An antibody Fv against a helical face of an XRE-family regulator

This site posed the problem of covering exposed hydrophobic side chains that lie among charged ones, many of them acidic. Burying the first kind is favorable, but stripping water from the second carries a cost. The target was the XRE-family helix-turn-helix domain of a DNA-binding transcriptional regulator from an unclassified Butyrivibrio. All structures and changes in binding described here were predictions, not measurements.

Target sequence: MKIDYVEVGKRIREFREKLDLTQEDLAFAIGTSAAYVSEMERAVKKPSLEKLYEMGEVLGVTVNDFIYPAAINDSIIAGLKSGLLKRISRYTLDEQSILLDNLDSIVNIVSTK

Starting Fv: VH: EVQLVESGGGLVQPGGSLRLSCAASGFIFSNKYWHWVRQAPGKGLEWVASINDDGSDTSYADSVKGRFTISADTSKNTAYLQMNSLRAEDTAVYYCARTAGFYLLYWGQGTLVTVSS VL: DIQMTQSPSSLSASVGDRVTITCRASQSTSKLTAWYQQKPGKAPKLLIYSLGRLASGVPSRFSGSRSGTDFTLTISSLQPEDFATYYCQQAKGRRITFGQGTKVEIK

Backbone model:
Amino acid sequence: MKIDYVEVGKRIREFREKLDLTQEDLAFAIGTSAAYVSEMERAVKKPSLEKLYEMGEVLGVTVNDFIYPAAINDSIIAGLKSGLLKRISRYTLDEQSILLDNLDSIVNIVSTK
Amino acid sequence: EVQLVESGGGLVQPGGSLRLSCAASGFIFSNKYWHWVRQAPGKGLEWVASINDDGSDTSYADSVKGRFTISADTSKNTAYLQMNSLRAEDTAVYYCARTAGFYLLYWGQGTLVTVSS
Amino acid sequence: DIQMTQSPSSLSASVGDRVTITCRASQSTSKLTAWYQQKPGKAPKLLIYSLGRLASGVPSRFSGSRSGTDFTLTISSLQPEDFATYYCQQAKGRRITFGQGTKVEIK
Repeated sequence: MKIDYVEVGKRIREFREKLDLTQEDLAFAIGTSAAYVSEMERAVKKPSLEKLYEMGEVLGVTVNDFIYPAAINDSIIAGLKSGLLKRISRYTLDEQSILLDNLDSIVNIVSTK
Repeated sequence: EVQLVESGGGLVQPGGSLRLSCAASGFIFSNKYWHWVRQAPGKGLEWVASINDDGSDTSYADSVKGRFTISADTSKNTAYLQMNSLRAEDTAVYYCARTAGFYLLYWGQGTLVTVSS
Repeated sequence: DIQMTQSPSSLSASVGDRVTITCRASQSTSKLTAWYQQKPGKAPKLLIYSLGRLASGVPSRFSGSRSGTDFTLTISSLQPEDFATYYCQQAKGRRITFGQGTKVEIK
């Protein structure tokens, strides 16, 4: 699996903008220059693992949040949660417990690793 | 374990000078700034100065600008605060801190500077 | 520079109480804050950073939140070791600003 540094740069920018941080603000928080932050966001430079960890601590995310395809993982999980909530909301709490036990069995079957 | 040890504090007359040192030991990959923060007796925390490891980014509180100079020697893992033209209101415990950016994760125990006639 | 005004400047509370300390910035700033605990004769200790993230070893009874220019530290059930002075912190333009502190005392 190859790291997509264009996507990593996009996620750095997205997480930064959610916090109302300028590139200079993020640079100060991680001990680098605004130019370096700009270069990482534009995928001109590749952040080291240490730099990704530092940005994650500042931005309230993990290294995985920069690297993994968030749209694929997030849309799959959001779809499961939304569908489950709609379907189980019509049942009693006891019935919901039984359904969640079955969900755990299904998740175990489809999970790898 | 990460440790910061300040030294160089003491008693000095107004108009005098002191140089504070902060030596770091232990492993700190994620911490790129040195900070000096002072606390006057019975008072709150006041940020004094910051410098990044390569010395290219320094900043000072208005109350010390022009009188104090922060520096760092990364080969010795040490930061310094040169304090000139000292005044009574500079009397404080001076803490150094080393962090990634502005989050002050590691603090020294502080060194007392007393400016008195 | 941003001025940070903490309220209250001191408070008395009993073990088990919910304690709230507010820090107000003089102008709009980033969503990032830090909170520190300081006991007499000791250096400050980082409690909360970023968007309310707990520093290592900090109990889950501590939490931080933000609404506009107001930043809040909450201790959900005060413990004997929590009697201390608390400081908020903001940074903008390569400058760091602390609130004036809030002393939490035993009632």

Residues are numbered sequentially along each chain. HC and LC mark the binder's heavy and light chains, and residues with neither label belong to the target.

In the starting model, HC Tyr33, HC Phe102 and LC Arg94 gathered around Phe28, while HC Tyr103 lay against Val58. LC Ser30, LC Lys31, LC Leu32 and LC Leu51 covered the patch formed by Leu19 and Leu21. This design was the first lead, and each round modified the current lead and was compared with it.

Round 1 combined HC Y103F with LC R94F, and predicted affinity was lower. The substitutions removed a hydroxyl from the ring beside Val58 and a positive charge from beside Phe28. The variant could not be placed reliably on the target, so its contacts offered no explanation.

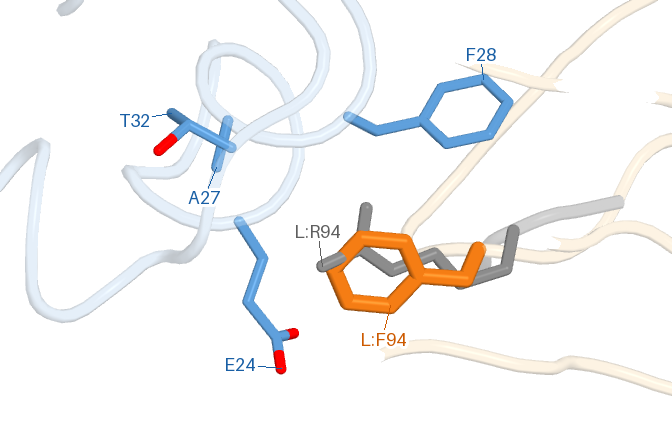
LC R94F near Glu24, Ala27, Phe28 and Thr32, with the old side chain gray, the new one orange and target residues blue. Only one of the repeated predictions is pictured each time, with dashes for its possible hydrogen bonds; the text counts only contacts that most of the models share.

In round 2, HC F29M, HC S30D and LC L51I gave a poorer predicted binder. HC Phe29 had rested against Glu50 and LC Leu51 against Leu19, while HC Ser30 had grazed Glu54. An aspartate near that glutamate may have been repelled, but the binding mode was too uncertain to tell.

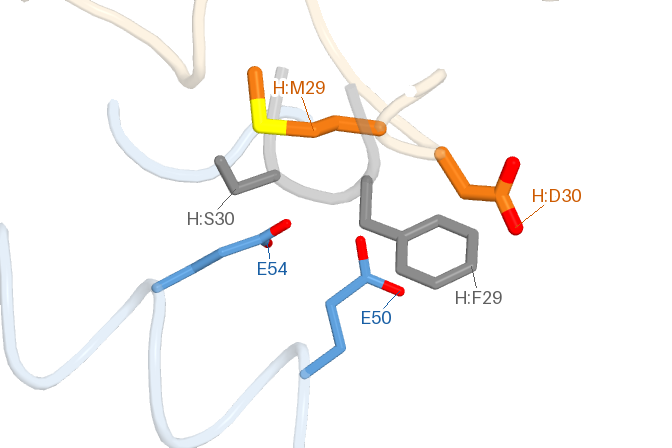
HC S30D and HC F29M near Glu50 and Glu54, with the variant laid onto the earlier design's pose.

HC T99N, in round 3, was predicted to be neutral. The threonine had made no stable target contact, and the asparagine only brushed Ala29. HC Phe102 also reached Val58, without evident benefit, and the starting design remained the current lead.

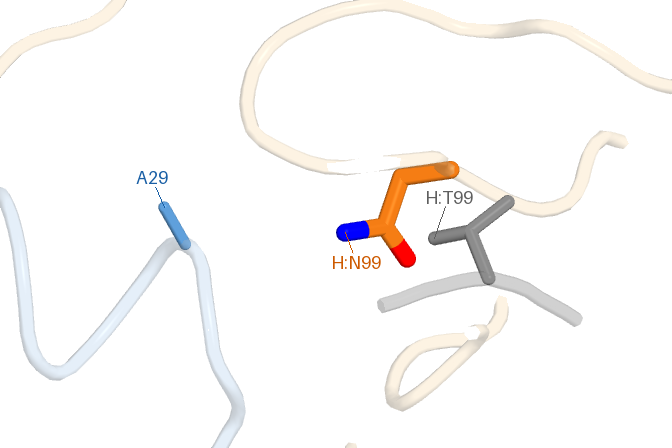
HC T99N beside Ala29.

Round 4 tested HC G101E, which was expected to reduce affinity. The glycine had been in light contact with Ala29, and the glutamate variant had no dependable placement. A carboxylate here would plausibly be unwelcome near Glu54 and Glu57.

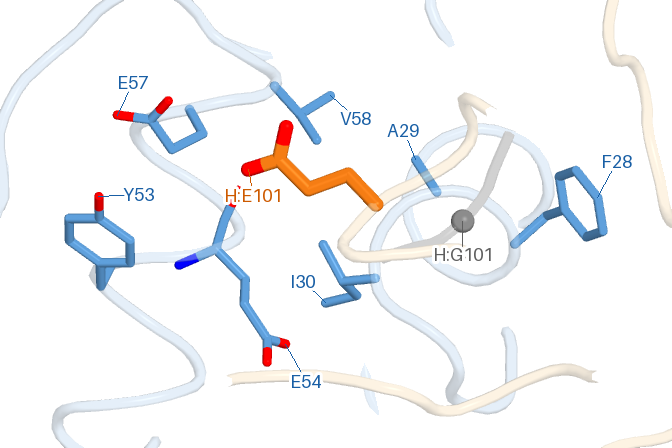
HC G101E among Phe28, Ala29, Glu54, Glu57 and Val58.

Round 5 paired HC G101W with LC R94L, for a predicted loss. This put a bulky indole where glycine had skimmed Ala29 and replaced the arginine on Phe28 with a shorter, uncharged side chain. No trustworthy complex emerged, and neither substitution could be singled out.

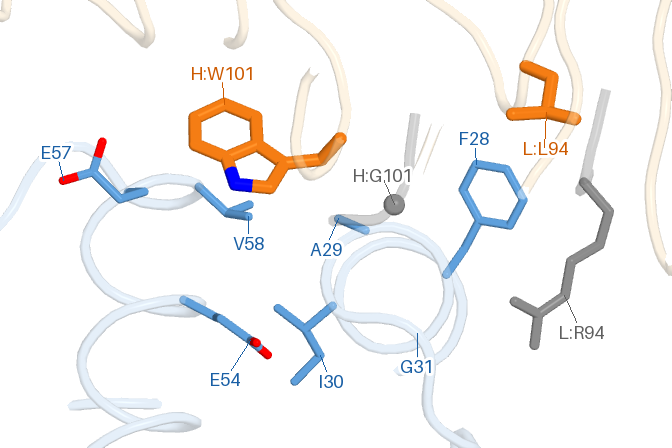
HC G101W and LC R94L with Phe28, Ala29, Glu54, Glu57 and Val58.

LC K92R, in round 6, was predicted to be beneficial. The lysine had lacked a consistent partner, whereas the arginine lay along Asp25, formed a salt bridge with it and hydrogen-bonded to the Asp20 backbone. The LC Gly93 backbone also gained a hydrogen bond to Asp25, and LC Arg94 met Glu24. Since the charge was unchanged, the gain probably came from the guanidinium group's longer reach and additional hydrogen-bond donors. This variant became the current lead.

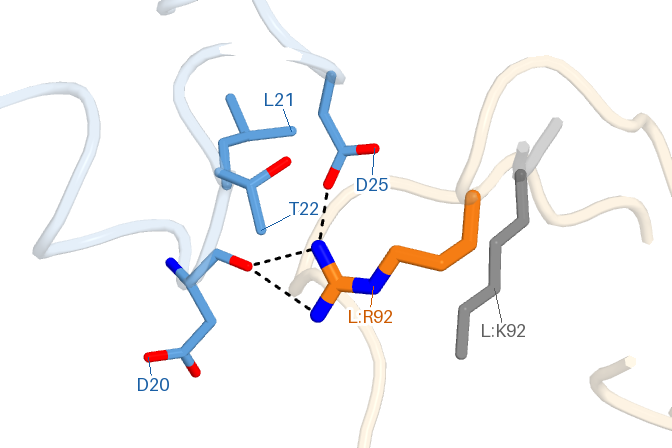
LC K92R with Asp20, Leu21, Thr22 and Asp25.

With LC K31S, in round 7, predicted affinity was lower. Serine kept the main-chain hydrogen bond and packing with Leu19, but lost the lysine's hydrogen bond to the Lys18 backbone. A long cationic side chain suits the exposed carbonyls at the end of a helix, which may explain the cost. A new bond from LC Ser50 to the Glu57 backbone did not compensate.

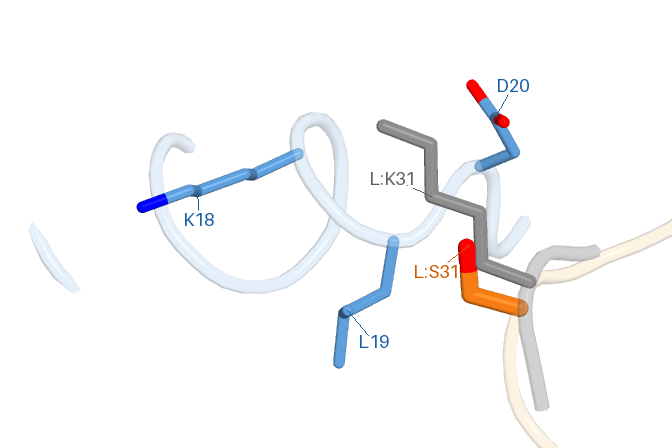
LC K31S beside Lys18, Leu19 and Asp20.

Round 8 brought together HC G101Y, LC A91H and LC G93D, and was predicted to be deleterious. In the current lead, HC Gly101 shared a main-chain hydrogen bond with Ala29. Tyrosine traded it for packing across Ala29, Glu54, Glu57 and Val58, while LC His91, unlike the alanine, reached Asp25. LC Asp93, however, lost the glycine's hydrogen bond and set its own negative charge beside Asp25, a likely penalty.

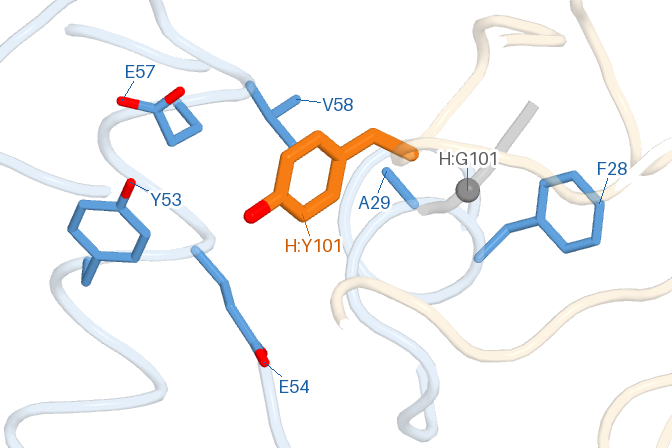
HC G101Y among Ala29, Tyr53, Glu54, Glu57 and Val58.

Round 9 used HC G101Y and LC G93D without the histidine, and also gave a poorer predicted binder. The tyrosine reached only Glu54 and Glu57. LC Asp93 kept the backbone bond to Asp25 but still faced its charge, and the LC lost contacts with Leu19, Leu21 and Glu24. The histidine was thus not needed for a loss, though the other substitutions remained confounded.

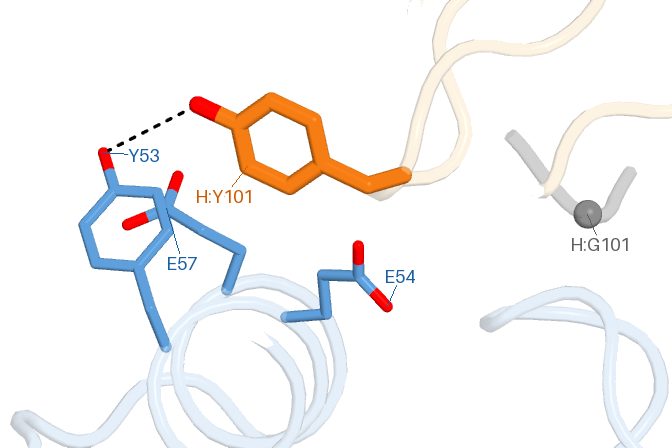
HC G101Y near Tyr53, Glu54 and Glu57, with the old binder laid onto the new pose.

In round 10, HC T99N, LC G93D and LC R94G together were expected to reduce affinity. HC Asn99, like the threonine, stayed clear of the target. LC Asp93 retained the backbone bond but sat close to both Glu24 and Asp25, and LC Gly94 gave up nearly all the arginine's contact with Glu24 and Phe28. Adding an acid and removing a base beside these carboxylates probably outweighed new HC Phe102 contacts with Leu21, Asp25 and Val58.

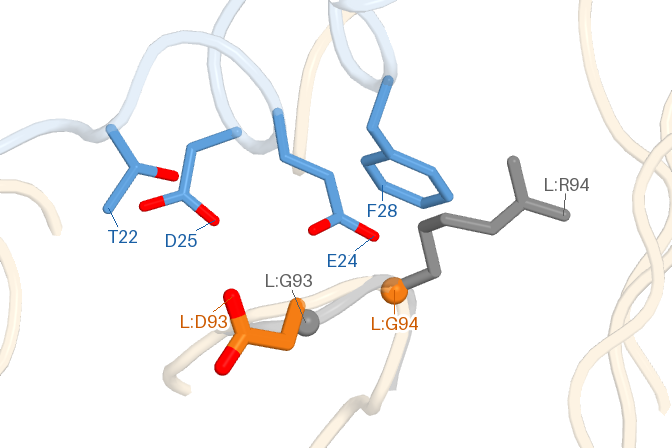
LC G93D and LC R94G with Thr22, Glu24, Asp25 and Phe28.

Round 11 combined HC Y33W, HC F102L and LC R53E, for a predicted gain. HC Tyr33 had touched Phe28 and Gly31, whereas tryptophan stayed against Phe28 and hydrogen-bonded to its backbone, presumably through the indole NH. HC Leu102 preserved the phenylalanine's contacts with Phe28 and Ala29. LC Glu53 gave up the arginine's salt bridge to Glu57 and found no replacement. The Fv also shifted on the target, bringing HC Lys32 against Ile30, so no single substitution could be credited. All three were carried forward.

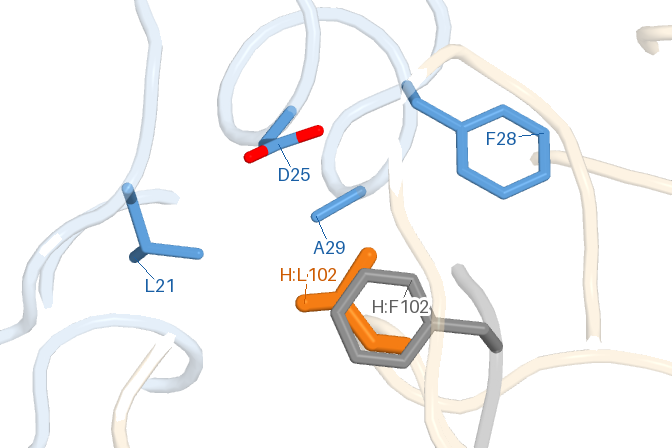
HC F102L with Leu21, Asp25, Phe28 and Ala29.

Round 12 introduced HC T99N with HC G101Y, and predicted affinity was higher. The previously uninvolved position 99 now just reached Ala29. Where glycine had only grazed Ala29 and Val58, tyrosine spread over both, and over Glu54 and Glu57. HC Phe29 gained Glu54 and HC His35 gained Phe28, although LC Ile96 drew back from that ring. The contacts suggested that tyrosine contributed most, but it was never tested alone. Its poorer showing in rounds 8 and 9 may have reflected the accompanying LC G93D or the earlier binding geometry. This variant became the current lead.

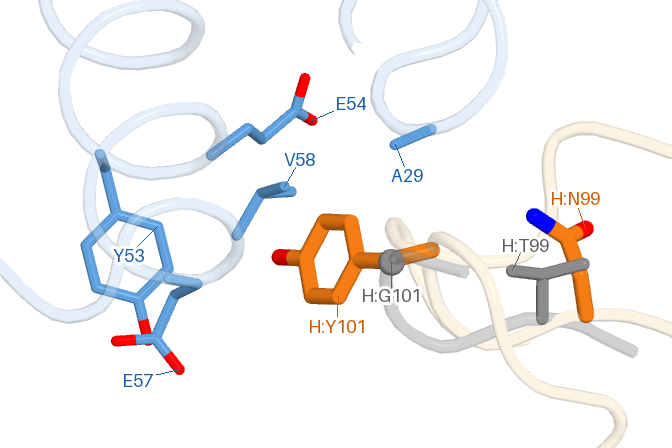
HC G101Y and HC T99N with Ala29, Tyr53, Glu54, Glu57 and Val58.

In round 13, HC Y101R with LC R94K was predicted to be deleterious. HC Arg101 hydrogen-bonded to the Glu57 backbone and still touched Glu57 and Val58, but left Ala29 and Glu54. LC Lys94 remained against Glu24 and Phe28 without the arginine's salt bridge to Glu24, and HC Phe29 came away from Tyr53 and Glu54. Positive charge alone apparently did not replace the fit of the original side chains.

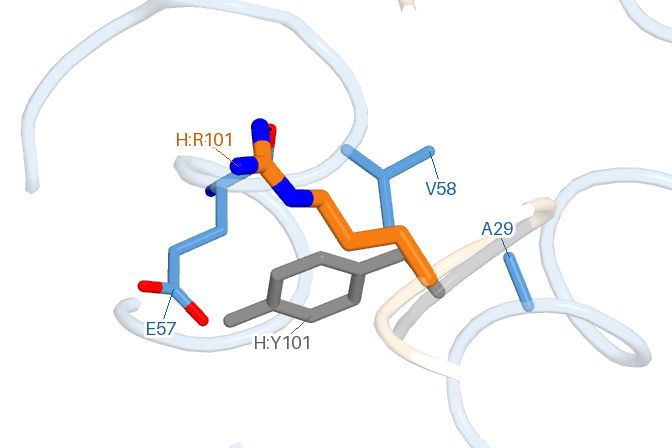
HC Y101R near Ala29, Glu57 and Val58, with the old binder laid onto the new pose.

HC Y101I and LC T29S, in round 14, produced a large predicted loss. Serine brushed Asp20 just as threonine had, which pointed toward the HC substitution. The shorter, branched isoleucine kept Glu57 and Val58 but no longer spanned to Ala29 or Glu54, and HC Phe29 also lost Glu54. New contacts from LC Lys31 to Asp20 and LC Ile96 to Phe28 did not make up the difference.

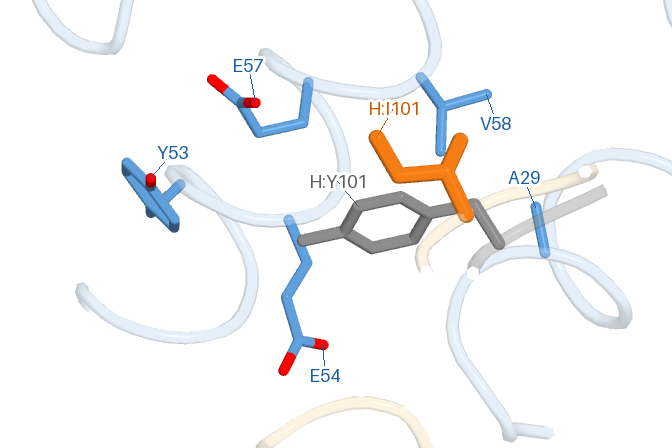
HC Y101I among Ala29, Tyr53, Glu54, Glu57 and Val58.

Round 15 tested HC Y101F, HC L102E and LC I96V, giving a much poorer predicted binder. HC Phe101 left the tyrosine's site for Phe28. HC Glu102 lost the leucine's packing on Phe28 and Ala29, making only glancing contact with Ala29 and Val58, and LC Val96 fell short of Phe28, which isoleucine had grazed. HC Phe29 lost Glu54, and HC Lys32 lost Ile30 and Gly31. A carboxylate on this hydrophobic patch was a plausible cause, so the round did not isolate the value of the tyrosine hydroxyl.

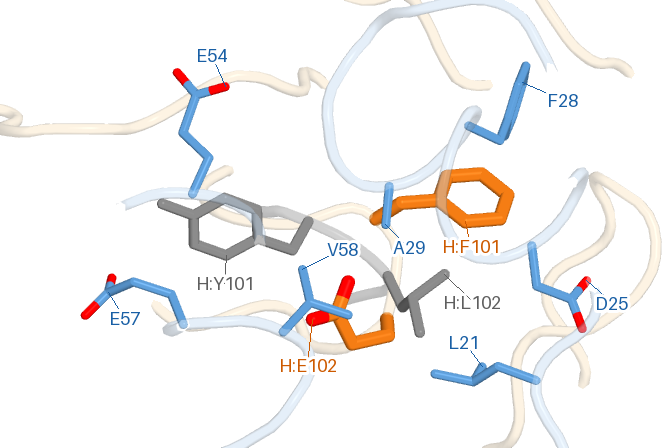
HC Y101F and HC L102E with Phe28, Ala29, Glu54, Glu57 and Val58.

In round 16, HC F29I, LC K31D and LC G93Y were expected to reduce affinity greatly. They replaced the ring against Tyr53 and Glu54, the lysine bonded to the Lys18 backbone and the glycine bonded to Asp25. The variant had no reliable placement, although a cost from losing the lysine would agree with round 7.

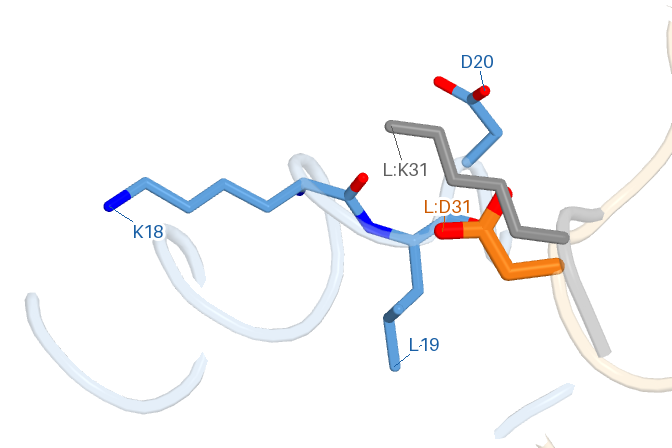
LC K31D beside Lys18, Leu19 and Asp20, with the variant laid onto the earlier design's pose.

The best design overall was that of round 12, carrying HC Y33W, T99N, G101Y and F102L with LC R53E and K92R. Its predicted affinity was far higher than that of the start, and its interface was modelled with confidence.

Final Fv: VH: EVQLVESGGGLVQPGGSLRLSCAASGFIFSNKWWHWVRQAPGKGLEWVASINDDGSDTSYADSVKGRFTISADTSKNTAYLQMNSLRAEDTAVYYCARNAYLYLLYWGQGTLVTVSS VL: DIQMTQSPSSLSASVGDRVTITCRASQSTSKLTAWYQQKPGKAPKLLIYSLGELASGVPSRFSGSRSGTDFTLTISSLQPEDFATYYCQQARGRRITFGQGTKVEIK

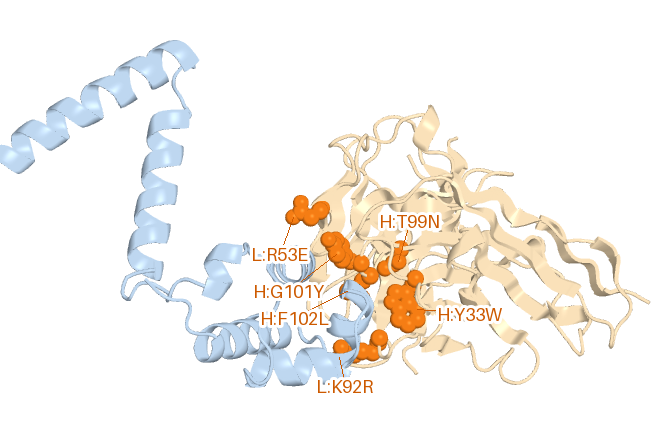
The whole final complex, with the target pale blue, the binder pale orange and side chains that differ from the start shown as orange spheres.

The predictions favored a hydrophobic center around Phe28 and Ala29, covered by HC Trp33 with its hydrogen bond to the target backbone, HC His35 and HC Leu102. Beside it, they favored tyrosine at HC 101, broad enough to span from Ala29 to Glu54, Glu57 and Val58. HC Phe29 against Tyr53 and Glu54, and HC Lys32 paired with Glu54, completed that side.

On the LC, they favored arginines at 92 and 94 to meet Asp25 and Glu24, glycine between them, lysine at 31 for the Lys18 backbone, and retained leucines at 32 and 51 over the Leu19 patch. The clearest evidence, from single substitutions, supported LC Arg92 and LC Lys31 and argued against glutamate at HC 101. Combined substitutions also argued for avoiding acids at LC 93 and HC 102, shorter or uncharged replacements for LC Arg94, and side chains at HC 101 that covered less of the site than tyrosine.